A methionine lay in the middle of the binding site, on a target strand that also carried a leucine, an aspartate and a pair of arginines. The target was a bacterial DUF4390 domain-containing protein, and its partner was a 63-residue minibinder. The structures and binding effects described here all came from computation, and none was measured.

Target sequence: MKKTLIFITLFALLLSSNSHALEIKGPELSAKEKNLYVSFQFRFDQKQISSLKKGLPKEVVFFVDLFRSWDAWPDEFIRGLKIIRRLTADAMKKEYKASSYDGKTLDMRRFNSLDSLLAWSLSFKDLPLTDFEDLEPGRYFVKITAESKRTKIPPLISEIFFFLPSREFRISKNSDIFVWNKERLGIPK

Starting binder: MLDKEYYYYYYGDKKIPYSIIPLENGEYLLKFTLGDLIVKITTDNKDDFIDEMEEFLDEILDN

Co-folded model of the target and the binder:
């Protein structure tokens, strides 16, 4: 009895732990009338958080891609979005800034805290991905990719470590496969 | 229909139209266009707009 309670408590703690690993949360898909919407969040690891706190700018490129799934054939790219999020933090000046560029609109914003900067910059809600009228019936999924290039290294260090990779991270996550058959996707409240 | 205000910013010999839109949370939204690029700046301090706009224009127009 007591060992079972301790085990359940430890399991609950593991499930509720705040991991500082790079992670894509979601994607969550919803449909309203004729449009597919995508929501997701990205979590920096401790290394990225520490770099940002030290005043190093961070730039993350997000790809939100729709694929058609086939049983015995490579997945087919249908369309996608590219969103560039840039973050800067200066704790001494309390200057927390972000920008978002989607290929047409540059949206720049100031924040009063690191937490609000991260929440805005790394969260995406109800991104319109496609009009269902443009899709053939079939099986589909959404792939989120988060990618960042290595921050510029000081010249002396760069001369010593010129073999360092140009990419700091790249991670991806797929949604569940959904079926489009000319009926609306029902999303329970 | 909101209390949207229209202004001009004179940057060298350029006359750049912009708008300021009050938001419900006490913040302000400044909007302007450069060619095909739409620029939006959100801040809670209207005094920051001109400096932010000038800094951005200096960067991309290379003056």
């Amino acid at each position: 009895m007591k060992k079972t309670l301790i085990f359940i408590t430890l399991f609950a703690l593991l499930l509720s732990s705040n991991s500082h690993a790079l992670e894509i949360k979601g994607p969550e898909l919803s449909a309203k009338e004729k449009n597919l919407y995508v929501s997701f969040q990205f979590r920096f690891d401790q290394k990225q958080i520490s770099s940002l706190k030290k005043g190093l700018p961070k730039e993350v490129v997000f790809f939100v891609d729709l694929f058609r799934s086939w049983d015995a054939w490579p997945d087919e790219f249908i369309r996608g979005l590219k969103i560039i999020r840039r973050l800067t933090a200066d704790a001494m000046k309390k200057e927390y800034k972000a920008s978002s560029y989607d290929g047409k609109t540059l949206d720049m914003r100031r924040f009063n805290s690191l937490d609000s900067l991260l929440a805005w910059s790394l969260s995406f809600k109800d991104l319109p991905l496609t009009d269902f009228e443009d899709l053939e019936p079939g099986r589909y999924f959404v792939k989120i990719t988060a990618e960042s290039k290595r921050t510029k290294i000081p010249p002396l260090i760069s001369e010593i470590f010129f073999f360092l990779p140009s990419r700091e991270f790249r991670i991806s996550k797929n949604s569940d496969i959904f079926v489009w058959n000319k009926e609306r996707l029902g999303i329970p409240k | 229909m909101l209390d949207k205000e229209y202004y001009y910013y004179y940057y060298g010999d350029k006359k750049i139209p912009y708008s300021i839109i009050p938001l419900e949370n006490g913040e302000y939204l400044l909007k302007f266009t450069l060619g095909d690029l739409i620029v939006k700046i959100t801040t809670d301090n209207k005094d920051d707009f001109i400096d932010e706009m000038e800094e951005f224009l200096d960067e991309i127009l290379d003056n």

The binder's fourth strand ran alongside the target strand, with I38, K40 and T42 making backbone hydrogen bonds to the target's K104, L106 and M108. Binder residues I41 and F56 rested against that methionine, and L37 against the target's Y101. Salt bridges joined the binder's E27, K40 and E52 to the target's R109, D107 and R110, respectively.

Every mutation below was made in the binder. Each mutant was built on and compared with the baseline, the best design up to that point.

K15I+I60Y was predicted to be harmless. Position 15, on the second strand, and position 60, on the helix, had no lasting contact with the target before or after, which probably explains the indifference. The starting design remained the baseline.

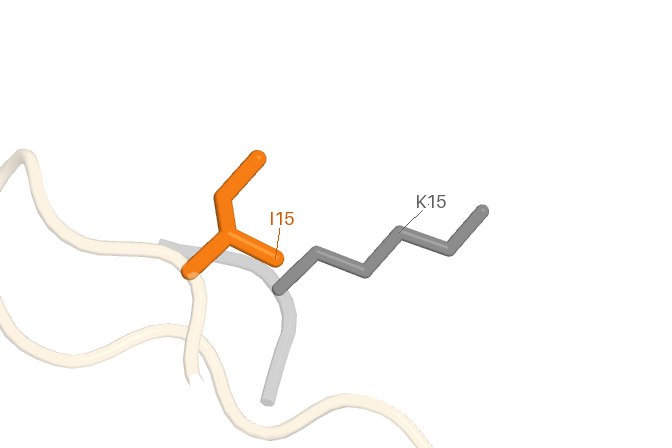
K15I, with no target residue close enough to draw; close-ups show old side chains in gray, new ones in orange and target residues in blue. Throughout, dashed lines are the polar contacts of just the one model drawn; the text goes by what most predictions agree on, which may be fewer bonds.

With K40A+F56Y, predicted binding was weaker. Alanine kept the backbone bonds but lost lysine's salt bridge to the target's D107 and its packing against T105 and D107. On the helix, tyrosine still touched the target's M108 and hydrogen-bonded to R110, but let go of L106, which the binder's I60 now contacted. Either mutation could have been responsible, and both were dropped.

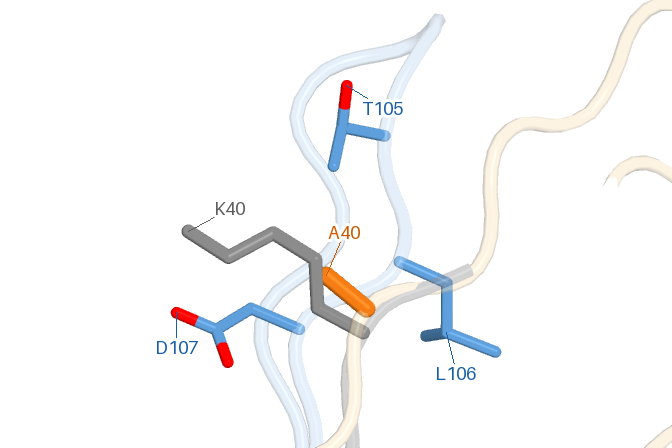
K40A beside target residues T105, L106 and D107.

D48E left predicted binding about the same. The longer acid reached from the helix to the target's R110, packing against it and forming a salt bridge, and the binder's T42 gained a backbone bond to that arginine. These additions brought no clear benefit, so the baseline stood.

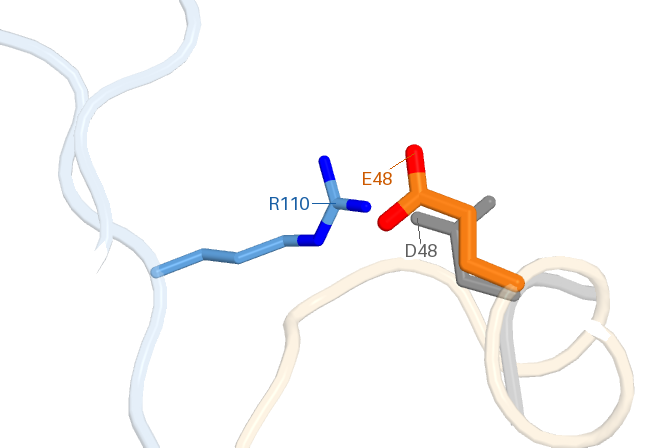
D48E with the target's R110.

V39L+K40F was predicted to bind far worse. The mutant could not be placed reliably on the target, leaving no new contacts to interpret. Both mutations fell in the pairing strand, where V39 had only grazed the target's L106 and M108 and K40 had supplied the charge opposite D107. The pair was discarded.

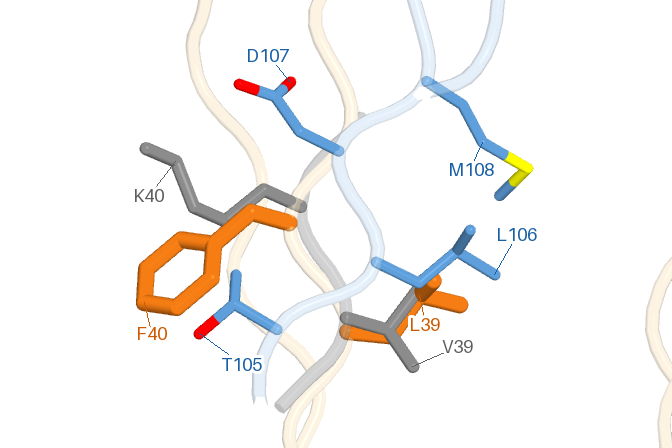
V39L+K40F laid onto the earlier design's pose, with target residues T105, L106, D107 and M108.

K40M+E52D was computed to be unfavorable. Methionine preserved lysine's packing and backbone bonds but could not form its salt bridge. On the helix, D52 paired with the target's K97 as well as R110, and the binder's E59 picked up the target's R86. The missing charge at position 40 was a plausible cause, though this mutant did not isolate it. Neither mutation was kept.

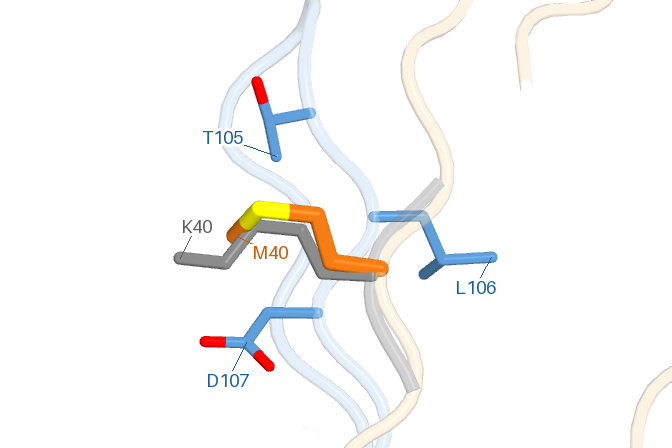
K40M next to the target's T105, L106 and D107.

T42Y made little difference to predicted binding. The tyrosine retained the backbone bond to the target's M108 and the contact with R109, and also lay against D107. This strand position apparently had room for a ring without profiting from it, and threonine stayed.

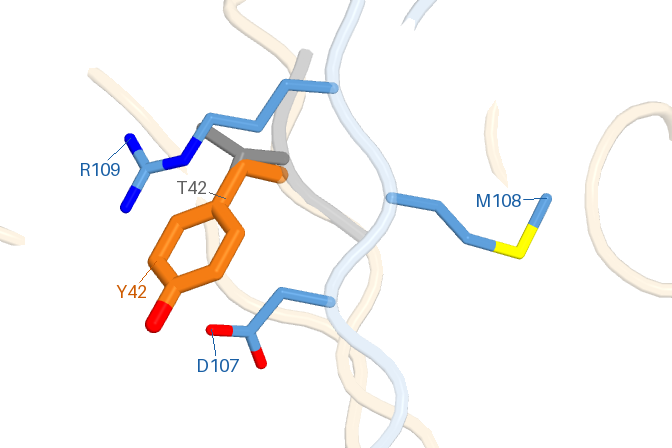
T42Y with target residues D107, M108 and R109.

Predicted binding was far weaker for I41K+F56Y, which had no dependable bound arrangement and was set aside. Both original side chains had covered the target's M108. Putting a charge and a hydroxyl beside that nonpolar residue may have spoiled the fit, although their separate effects were unknown.

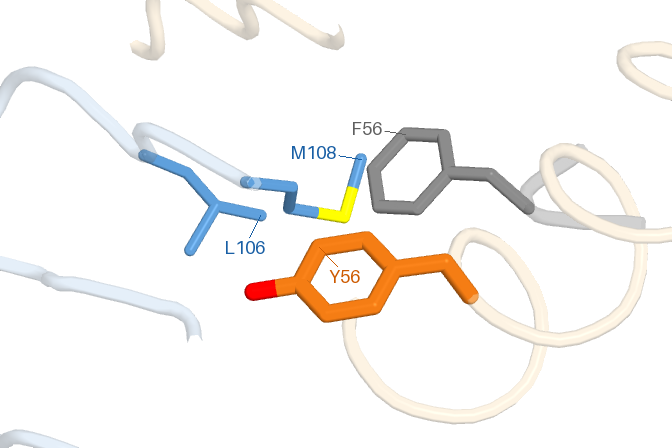
F56Y near the target's L106 and M108.

N25R was computed to be neutral and was not adopted. Neither side chain at this loop position held on to the target. Elsewhere, the binder's V39, T42 and E52 gained contacts with the target's L106, R110 and K97, respectively, without an overall advantage.

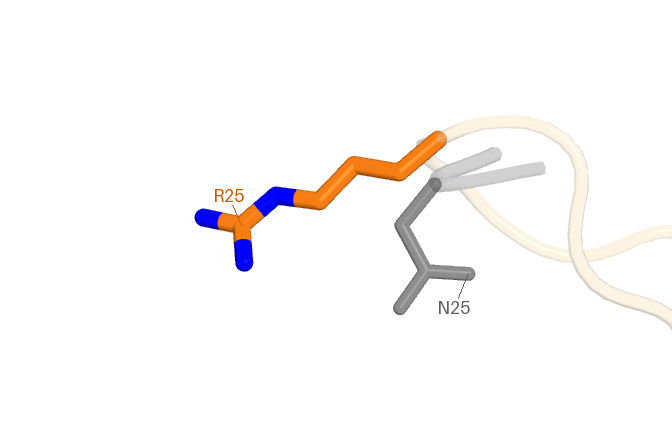
N25R, with the old binder laid onto the new pose and no target residue in drawing range.

K40F alone was predicted to be very harmful. One mutation was enough to leave the complex without a credible pose. Like alanine and methionine, phenylalanine could not answer the charge of the target's D107, and its rigid bulk may also have suited the strand pairing poorly. Lysine stayed.

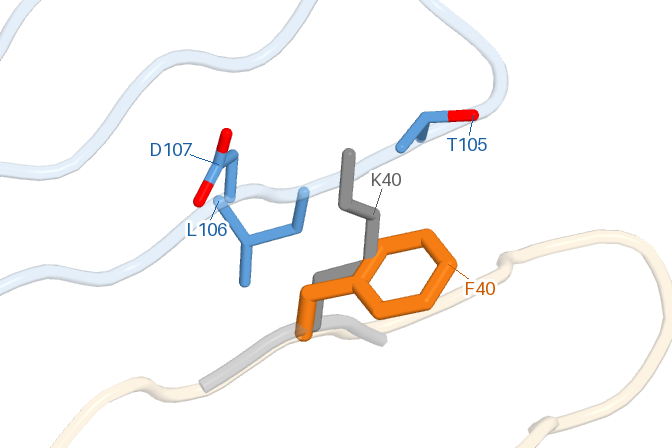
K40F alongside target residues T105, L106 and D107.

E27R+K40F was predicted to bind much worse, and its placement was uncertain. On the third strand, E27R replaced the acidic partner of the target's R109 with a like charge. Since K40F had been so damaging alone, this discarded mutant revealed little about position 27.

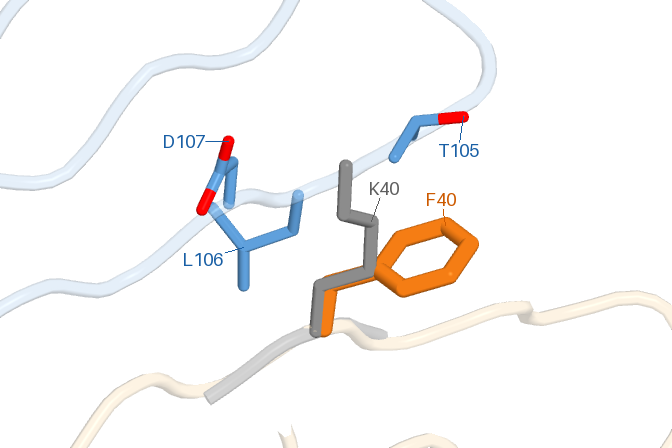
K40F laid onto the earlier design's pose, with the target's T105, L106 and D107.

For I38N, predicted binding was essentially unchanged. Asparagine gave up packing against the target's K104 but still touched T105 and kept the backbone bonds to K104 and L106. The backbone seemed to matter more here than the side chain. The baseline kept its isoleucine.

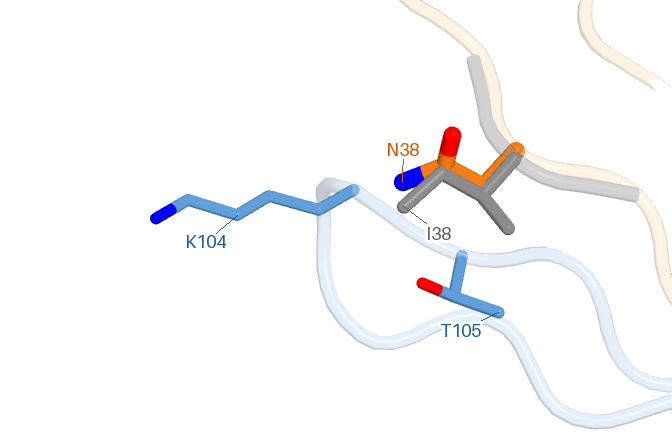
I38N with the target's K104 and T105.

D36W+V39I was computed to be unfavorable, with no trustworthy pose to examine. The loop residue D36 had only brushed the target's K104, and V39 had made similarly light contact with L106 and M108. Larger side chains might have crowded the start of the pairing strand, but that was a guess. Neither was retained.

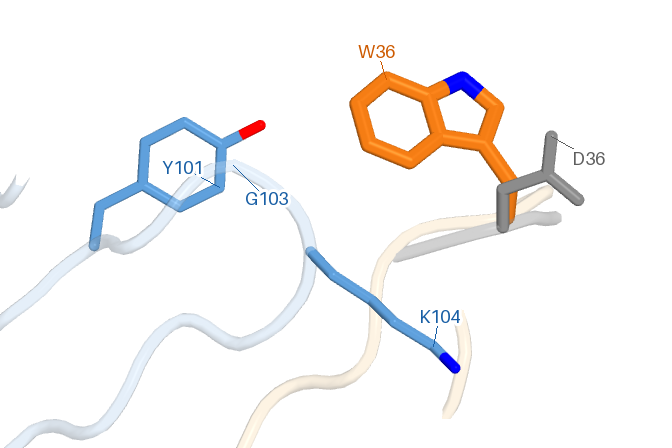
D36W near target residues Y101, G103 and K104.

F49V was predicted to be helpful and became the new baseline. Neither phenylalanine nor valine at this helix position made steady contact with the target, though the nearby binder residue E52 gained a salt bridge to the target's K97. The smaller side chain may have let the helix settle differently. That bridge had also appeared with N25R to no benefit, so the contacts did not fully explain the gain.

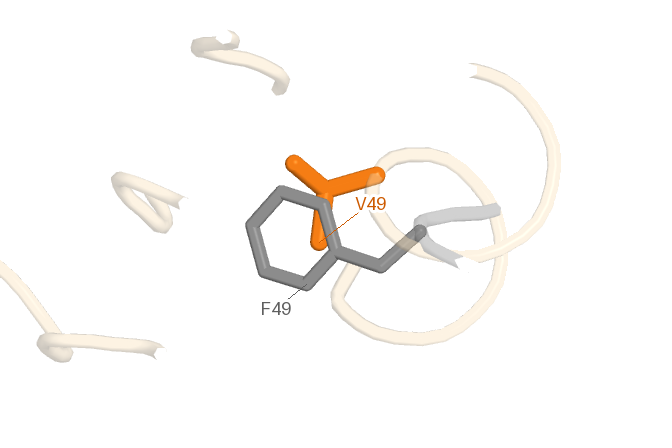
F49V, with no target residue near enough to be drawn.

With T43A+E55K, predicted binding was stronger. At the end of the pairing strand, alanine packed against the target's R110, which threonine had hardly reached, and the binder's D48 and E52 also closed in on it. On the helix, K55 put a positive charge near the target's K97 and R110, normally a liability. Snugger packing around the arginine may have outweighed it, but neither mutation was tested alone. Both joined the baseline.

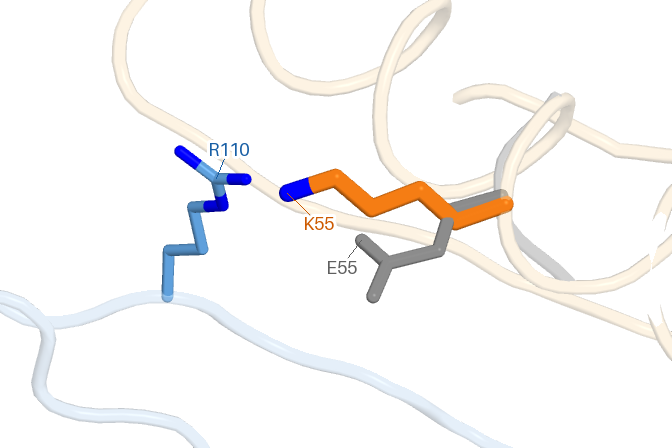
E55K and the target's R110, with the old binder laid onto the new pose.

D44A+E52D was predicted to bind better, and both mutations were carried forward. Alanine in the loop gave up a hydrogen bond to the target's N112. The shorter acid at position 52 kept its salt bridges to the target's K97 and R110 but no longer packed against them. These losses did not account for the improvement. E52D had earlier accompanied K40M in a weaker mutant, which cast further suspicion on K40M without showing that E52D helped by itself.

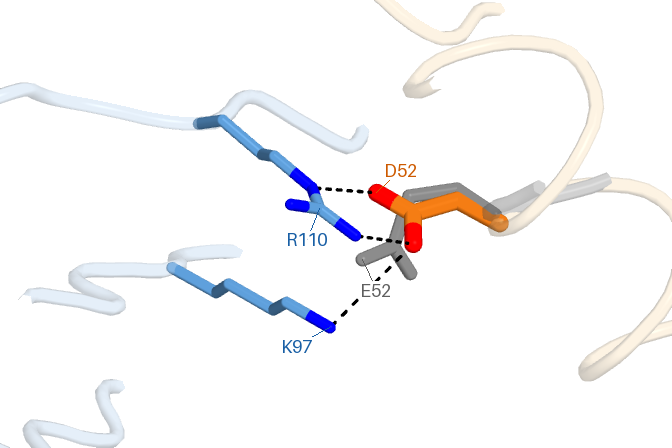
E52D between target residues K97 and R110.

D48E+M53F was predicted to be harmful and was left behind. Aspartate 48 by now packed against the target's R110 and formed a salt bridge with it. Glutamate did the same, and the binder's D51 gained a bridge there too. Position 53 stayed clear of the target. D48E had been neutral on the starting design, so the phenylalanine may have disturbed the helix, though the contacts offered no explanation.

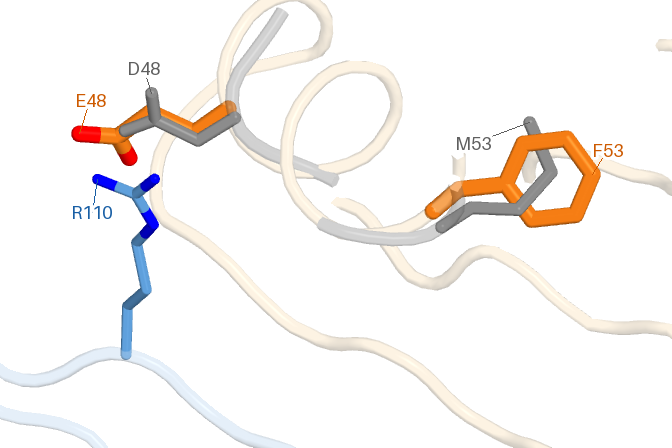
D48E+M53F, shown with the target's R110.

I21T+L23K had no clear effect on predicted binding. On the second strand, position 21 remained out of contact, while K23 brought a like charge close to the target's R109 at no evident cost. The baseline was unchanged.

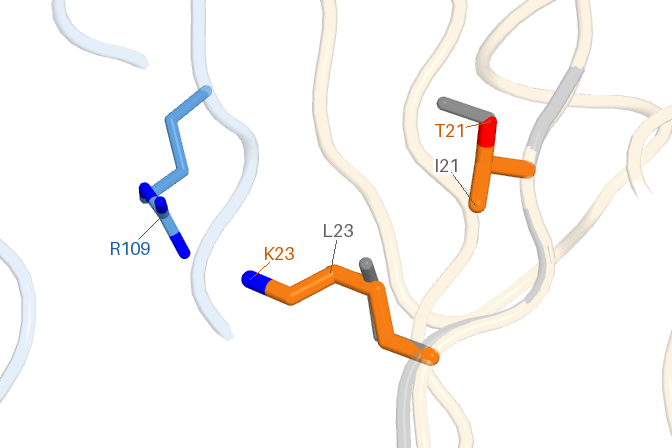
I21T+L23K near the target's R109, with the old binder laid onto the new pose.

The best design overall therefore carried T43A+D44A+F49V+E52D+E55K. It was predicted to bind far better than the starting design, with a confidently modelled interface.

Final binder: MLDKEYYYYYYGDKKIPYSIIPLENGEYLLKFTLGDLIVKITAANKDDVIDDMEKFLDEILDN

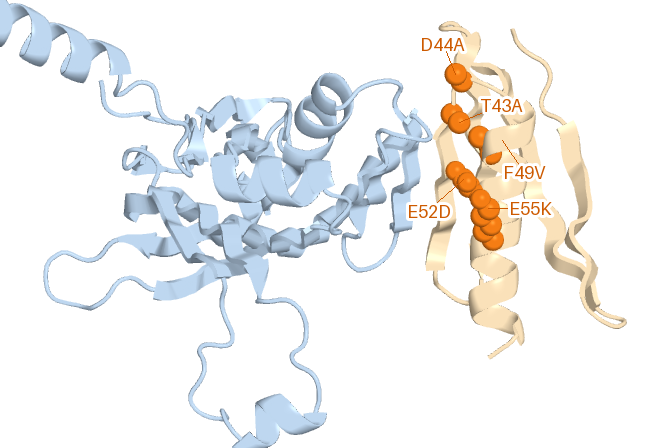
The final complex, with the target in pale blue, the binder in pale orange and side chains that differ from the start as orange spheres.

For this target, the predictions favored a binder strand that paired through the backbone of positions 38, 40 and 42 with the target's K104 to R110 stretch. Side chains were negotiable at 38 and 42, but position 40 did best as lysine, opposite the target's D107. Nonpolar I41 and F56 covered the target's M108, with F56 also reaching L106, while L37 met Y101. The target's basic residues were matched by binder acids, E27 for R109, D48 for R110 and D52 for both R110 and K97, with a small alanine at 43 tucked against R110. Valine was preferred to phenylalanine at 49, even without direct contact.

The clearest thing to avoid was phenylalanine at 40, and every mutant lacking that lysine was predicted to bind worse. More polar residues at 41 and 56, and larger ones at 36, 39 and 53, also warranted caution, although they were only tried in pairs. Extra salt bridges were no guarantee of stronger predicted binding, and like charges at 23 and 55 were tolerated in designs that kept the central strand and its lysine intact.